Biochemist: A tryptophan on a strand of lactoylglutathione lyase marks our site, where an 87-residue minibinder lays a helix across it.

The target is: MARVTGIGGVFIKARGDAKTLAAWYRDHLGLELEEFGGAVLNWQDDRAEDGGLTVWATADPDGTWFAPSTATFMINYRIDDMDGMITQLSAAGISILQGPQTHENGRFAWVLDPEGNKVELWEPKLWDEKNKG

The starting binder is: SNFFSDLKGLPEKERVKRLVDLLNKLLKKFNIDLDLDKEVAKIKEPTMLDVFKLVFKAVFEQPKKKRRKAFYELSGIYMMYRMNFMQ

Co-folded model of the target and the binder:
Amino acid sequence: MARVTGIGGVFIKARGDAKTLAAWYRDHLGLELEEFGGAVLNWQDDRAEDGGLTVWATADPDGTWFAPSTATFMINYRIDDMDGMITQLSAAGISILQGPQTHENGRFAWVLDPEGNKVELWEPKLWDEKNKG
Amino acid sequence: SNFFSDLKGLPEKERVKRLVDLLNKLLKKFNIDLDLDKEVAKIKEPTMLDVFKLVFKAVFEQPKKKRRKAFYELSGIYMMYRMNFMQ
């Protein structure tokens, strides 16, 4: 039986200028853009410890987890340093929609990109030695 | 529907029972020595979050390599729980 073995890429459709949207992710979330206009997150360079995973799941249509975004998706970006991320986002005038929140598996924060898409930021508990329990 | 959305109509006691069954499979998969049923029985009026806390604690006590793999799988399950039951 043929099957999906992983996520090979994520492509979001901009509502406005795609280069402007991509630049926001480069400038504030540290996505390194290539000449073709996208970012390549090499699996070998993933800062997650060995055995990392990606979650794929659906939310019920009446769920509010993505609010106030009206998009039908929300991307969880793993990050290396929640305190540093909050500091740089705040310095750039980007409001922290919610968080940081401490959970059993790390810290989470949420922001909106310039087009109102909700972005979930996750610092896994085992990732940063400063945040290891 | 998924595992957690199917729990929304159930009393917390039944939600806990079903979650214990699910997480016992994870403990067995990673050969983690935790008597989850016994530990949950020690808690007055246990919640699903209480069950997660017990299992995360046991995972963090494992050697680094096993801890890492179990942590990410448990985190996937936990994020599904959060999406269905928390704001």

How do they meet?

Structural biologist: The structures and the changes in binding all come from computation, not measurement. Binder helix 5 surrounds that tryptophan, Trp122, with Phe71, Tyr72, Ser75 and Met79. The helix starts near the target's acidic Glu49 and Asp50 and ends near its Trp65. Helix 4 adds contacts alongside.

Biochemist: What does the first round, Arg68Gly + Met83Arg, do?

Structural biologist: It is predicted to boost binding and becomes the baseline. Gly68 gives up salt bridges to target Glu49 and Asp50. Arg83 keeps methionine's contact with target Trp65, drops Thr58 and Ala59, and forms a salt bridge with Glu120. That charge pairing may help, though the two mutations are not separated here.

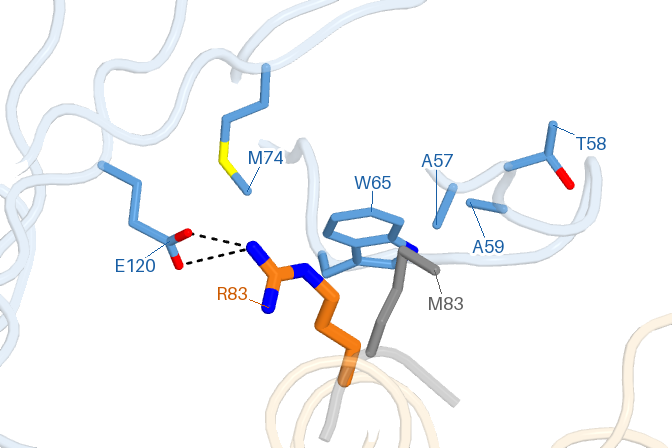
Met83Arg near target Trp65 and Glu120, with the old side chain gray, the new one orange and target residues blue. In every panel, a dashed line is a polar contact in that particular model; the discussion ignores those that don't recur across predictions.

Biochemist: And Lys53Arg + Lys64Ile + Lys69Gly + Arg82Lys?

Structural biologist: That ranks far worse, with no reliable placement of the binder. In the baseline, Lys53 rests against target Glu104, Lys69 against Gly51, and Arg82 against His103 and Phe108. Glycine might loosen helix 5, but no single cause can be identified.

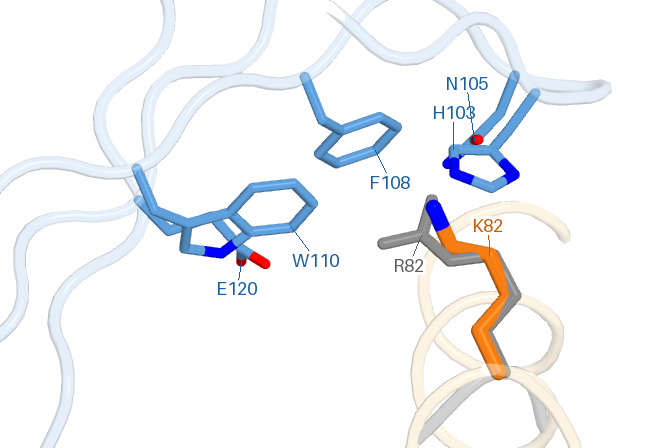
Arg82Lys, overlaid on the earlier pose, near target His103, Phe108 and Glu120.

Biochemist: What about Lys53Asn + Gly68Leu?

Structural biologist: The calculation strongly disfavors it and finds no convincing complex. Asparagine may fall short of target Glu104, or leucine may sit poorly by the acidic Asp50 that Gly68 only grazes.

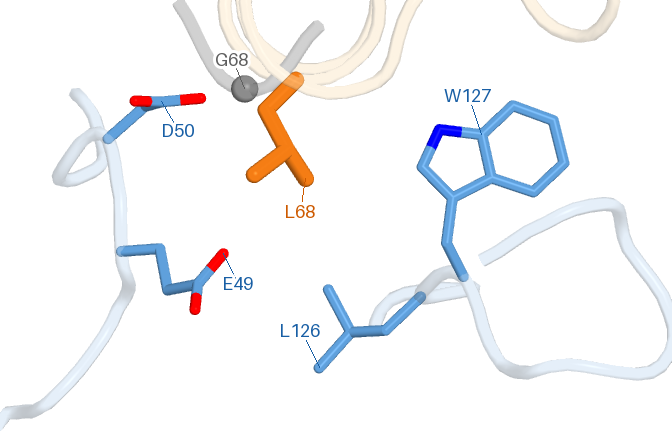
Gly68Leu near target Glu49, Asp50 and Leu126.

Biochemist: How does Lys64Val + Phe71Val + Gly76Tyr + Gln87Leu fare?

Structural biologist: It is far less likely to bind, by the model, and its position is uncertain. Valine removes the Phe71 ring that lies among target Asn105, Trp122 and Pro124 through Leu126. Tyrosine at 76 may also crowd target Val55.

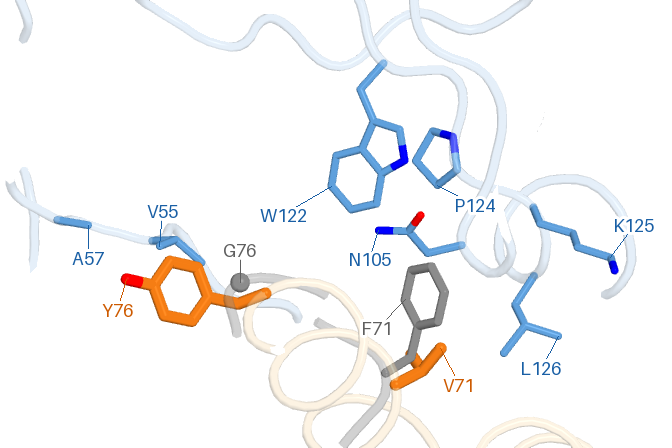
Phe71Val + Gly76Tyr near target Val55, Trp122 and Pro124.

Biochemist: And Phe60Met + Arg83His?

Structural biologist: The pair ranks worse. On helix 4, Met60 keeps target Leu126 and Asn131 but loses Lys125. His83 still meets target Trp65, but a hydrogen bond replaces the salt bridge to Glu120. Mostly neutral histidine is probably a poorer partner for that carboxylate.

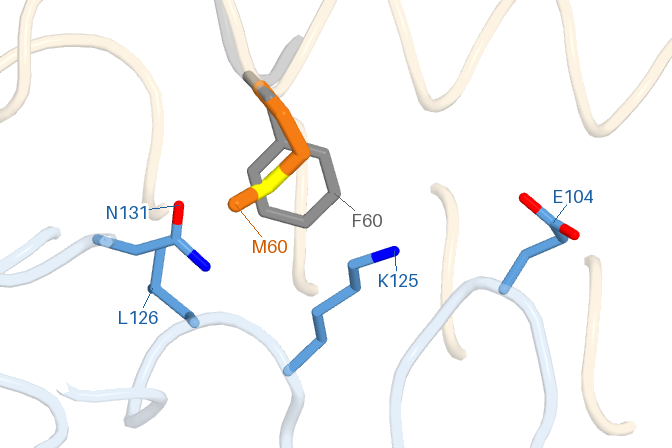
Phe60Met near target Lys125, Leu126 and Asn131.

Biochemist: What happens with Gly68Arg + Gly76Phe + Met79Arg + Arg82Leu?

Structural biologist: It is predicted to diminish binding sharply, and no trustworthy arrangement emerges. Met79 normally leans on target Phe108, so arginine may bury a charge in a greasy spot. Position 76 also gains bulk again, although neither effect is isolated.

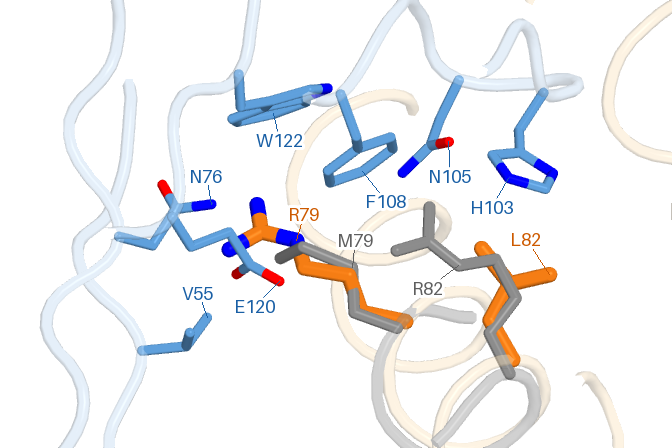
Met79Arg + Arg82Leu near target His103, Phe108 and Trp122.

Biochemist: And Phe71Met + Arg82Met?

Structural biologist: The calculation disfavors them. Met71 touches target Trp127 in place of the broad patch around Trp122 that phenylalanine covers. Met82 retains target His103 and Phe108 and adds Trp110. The missing ring looks the likelier cost, but Arg82's charge goes too.

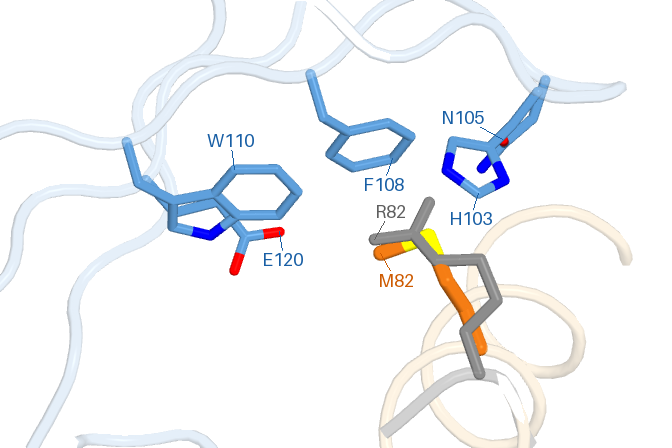
Arg82Met near target His103, Phe108 and Trp110.

Biochemist: What of Lys53Tyr + Phe60Tyr + Met79Ala + Arg83Asn?

Structural biologist: It ranks much worse, and the binder cannot be placed with confidence. Alanine probably cannot reach target Phe108, and asparagine has no charge to offer Glu120. The new tyrosines on helix 4 may contribute as well.

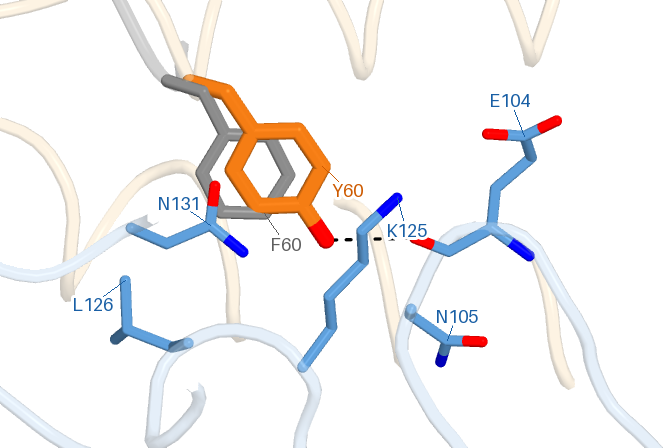
Phe60Tyr near target Lys125, Leu126 and Asn131.

Biochemist: How about Tyr72Trp + Arg83Phe?

Structural biologist: That design is less likely to bind, by the model. Trp72 occupies much the same pocket as tyrosine and hydrogen-bonds to the backbone of target Gly51. Phe83 keeps target Trp65 but loses the Glu120 salt bridge, again suggesting that positive charge matters there.

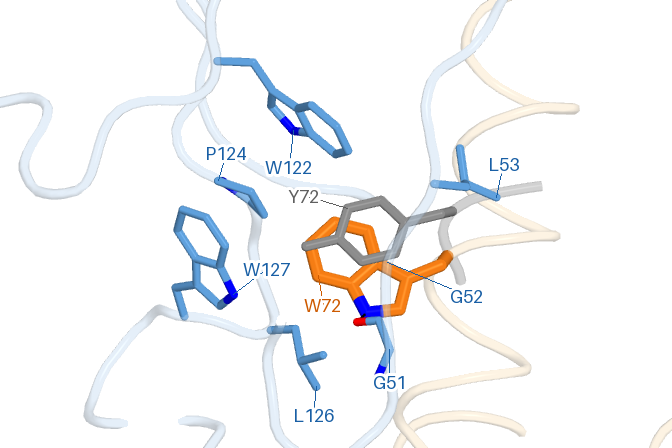
Tyr72Trp near target Gly51, Leu53, Trp122 and Trp127.

Biochemist: What does Asn84Tyr do?

Structural biologist: It is favored by the calculation and joins the baseline. Asn84, late in helix 5, has no lasting target contact. Tyrosine reaches far enough to lie against target Trp65 and hydrogen-bond to Asp60. Elsewhere, the backbones of binder Gly68 and Lys69 gain hydrogen bonds to target Asp50, and Arg82 gains one to His103, so the whole helix may sit better.

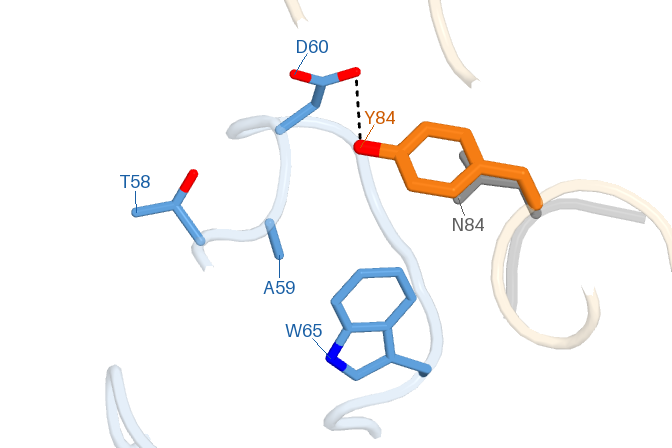
Asn84Tyr near target Asp60 and Trp65.

Biochemist: And Tyr72Phe?

Structural biologist: It is predicted to diminish binding. The ring still sits against target Leu53, Arg78 and Trp122, but without the hydroxyl it loses the hydrogen bond to the Asp46 backbone. The binder's backbone bonds to target Asp50 also vanish. The hydroxyl seems to help anchor this end of the helix.

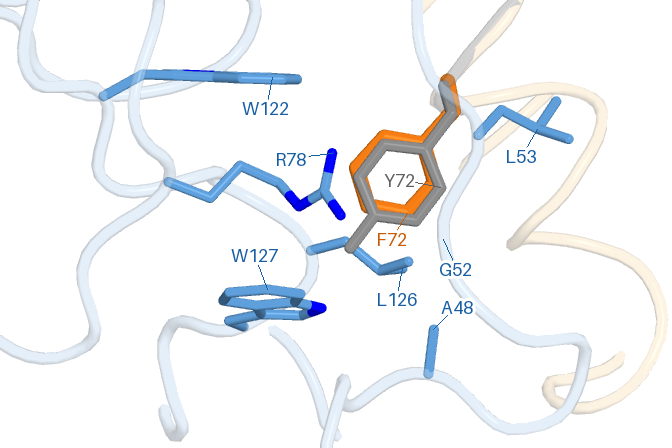
Tyr72Phe near target Leu53, Arg78 and Trp122.

Biochemist: What about Lys13Glu, on helix 2?

Structural biologist: It ranks worse. Neither side chain has a steady contact with the target. Binder Gly68 and Lys69 lose their hold on target Asp50, but the contacts do not explain how this distant charge reversal would cause that.

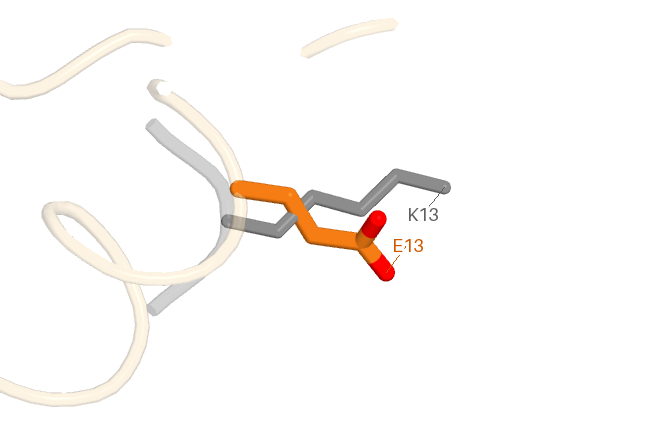
Lys13Glu, with no target residue close enough to draw.

Biochemist: And Glu45Gly + Gln62Met + Lys65Asn + Glu73Phe?

Structural biologist: This set ranks better, and all four enter the baseline. Binder loop positions 45 and 62 stay off the interface, while Asn65 meets target Glu49 as lysine does. On helix 5, Phe73 settles against target Leu53, which glutamate only brushes. That hydrophobic contact is a plausible gain, but the credit belongs to the set.

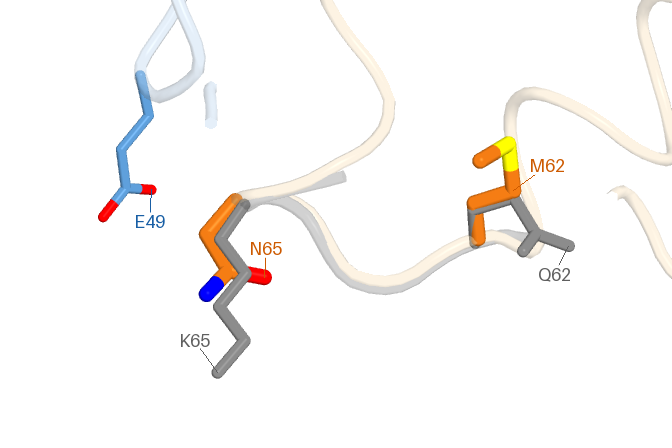
Lys65Asn + Gln62Met, shown with target Glu49.

Biochemist: How does Tyr84Lys compare?

Structural biologist: It ranks about the same, so tyrosine stays. Lysine forms a salt bridge with target Asp60 in place of tyrosine's hydrogen bond and its packing against Trp65. Apparently either way of engaging Asp60 serves.

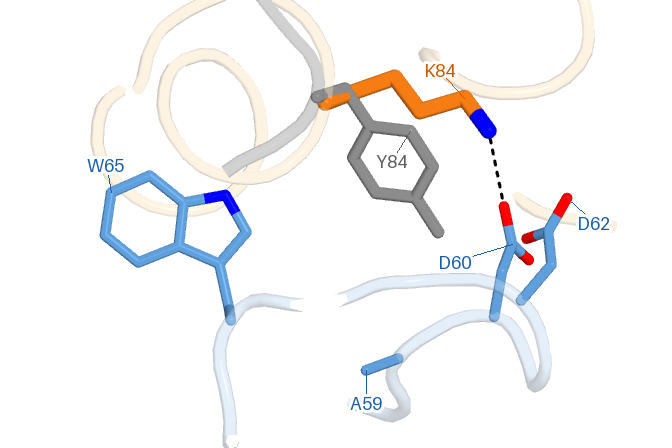
Tyr84Lys near target Asp60 and Trp65.

Biochemist: And Lys64Ala + Ser75Ala?

Structural biologist: They are strongly disfavored by the calculation. Ala64 loses most of the loop lysine's contact with target Lys132 and Gly133. Ala75 still touches target Asn105 and Trp122, but bonds to Asn105 through its backbone, having no hydroxyl. Binder Tyr78 also loses its bond to the target's Glu104 backbone. These modest changes only partly explain so large a drop.

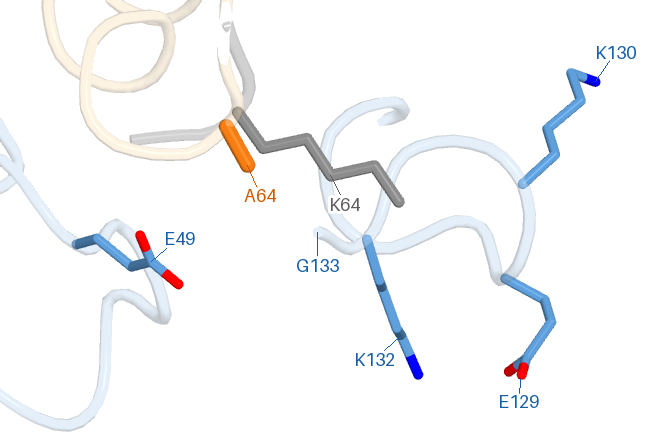
Lys64Ala near target Glu49, Lys132 and Gly133.

Biochemist: What does Gly68Arg do by itself?

Structural biologist: It makes the design less likely to bind, by the model. Arginine forms a salt bridge with target Glu49 and bonds to the Arg47 backbone, but glycine's backbone bond to Asp50 disappears. Binder Asn65, Arg67 and Lys69 all lose contacts too. Glycine probably lets this stretch nestle closer, which outweighs the salt bridge.

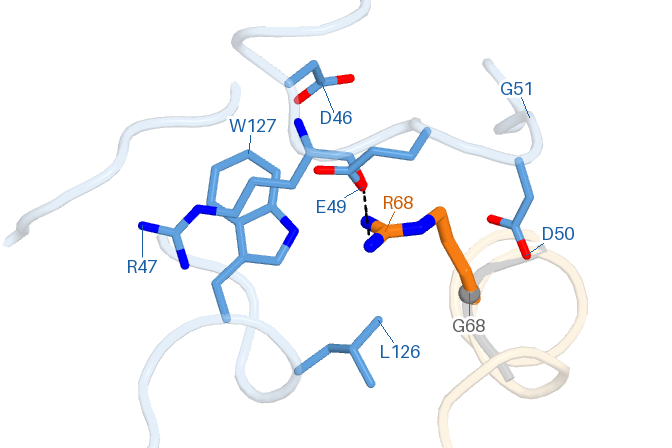
Gly68Arg near target Arg47, Glu49 and Asp50.

Biochemist: And Ser1Asp + Arg67Ile + Lys69Gly + Tyr78Ser?

Structural biologist: That round is predicted to diminish binding greatly. Ile67 keeps target Leu126 but loses the bond to the Asn131 backbone. Gly69 only skims target Asp50, Gly51 and Leu53, and Ser78 gives up tyrosine's packing along His103 through Asn105. Position 1 has little contact either way. Several losses probably add up.

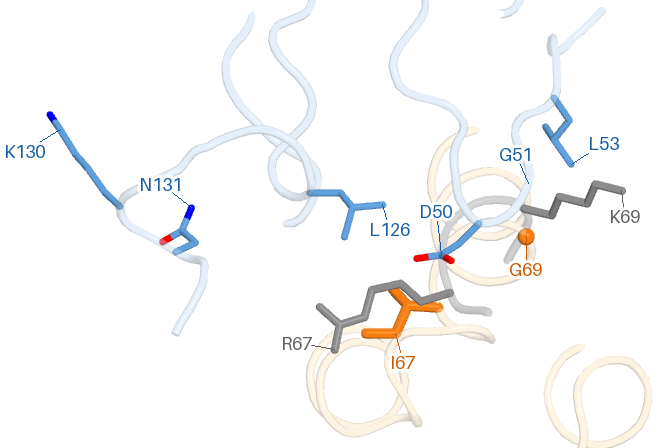
Lys69Gly + Arg67Ile near target Asp50, Leu53, Leu126 and Asn131.

Biochemist: Which design is best overall?

Structural biologist: The one carrying Glu45Gly + Gln62Met + Lys65Asn + Arg68Gly + Glu73Phe + Met83Arg + Asn84Tyr. It ranks far better than the start, with a confidently predicted interface.

Its sequence is: SNFFSDLKGLPEKERVKRLVDLLNKLLKKFNIDLDLDKEVAKIKGPTMLDVFKLVFKAVFEMPKNKRGKAFYFLSGIYMMYRRYFMQ

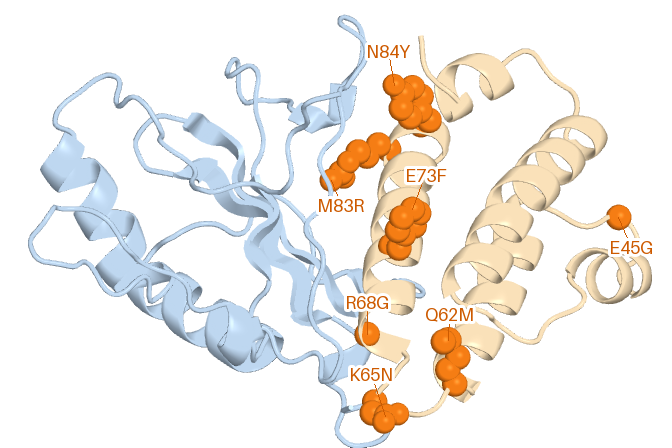
The final complex, with the target pale blue, the binder pale orange and side chains that differ from the start as orange spheres.

Biochemist: So what does this target want from a binder?

Structural biologist: The predictions favor a helix with a hydrophobic middle and polar anchors at both ends. Single mutations support glycine at binder position 68 beside target Asp50, tyrosine at 72 for both packing and hydrogen bonding, and tyrosine or lysine at 84 to reach target Asp60.

Combined mutations point, less firmly, to Phe71 on target Trp122, Phe73 on Leu53, Ser75 bonded to Asn105, Tyr78 along the Glu104 loop, Met79 and Arg82 on Phe108, and Arg83 paired with Glu120. They also favor keeping the binder's Phe60, Lys64, Arg67 and Lys69 around the edges.

The calculation disfavors glutamate at binder position 13, bulky side chains at 68, and combinations that enlarge Gly76, remove the charge at 83, or strip the aromatic ring from 71 or 78.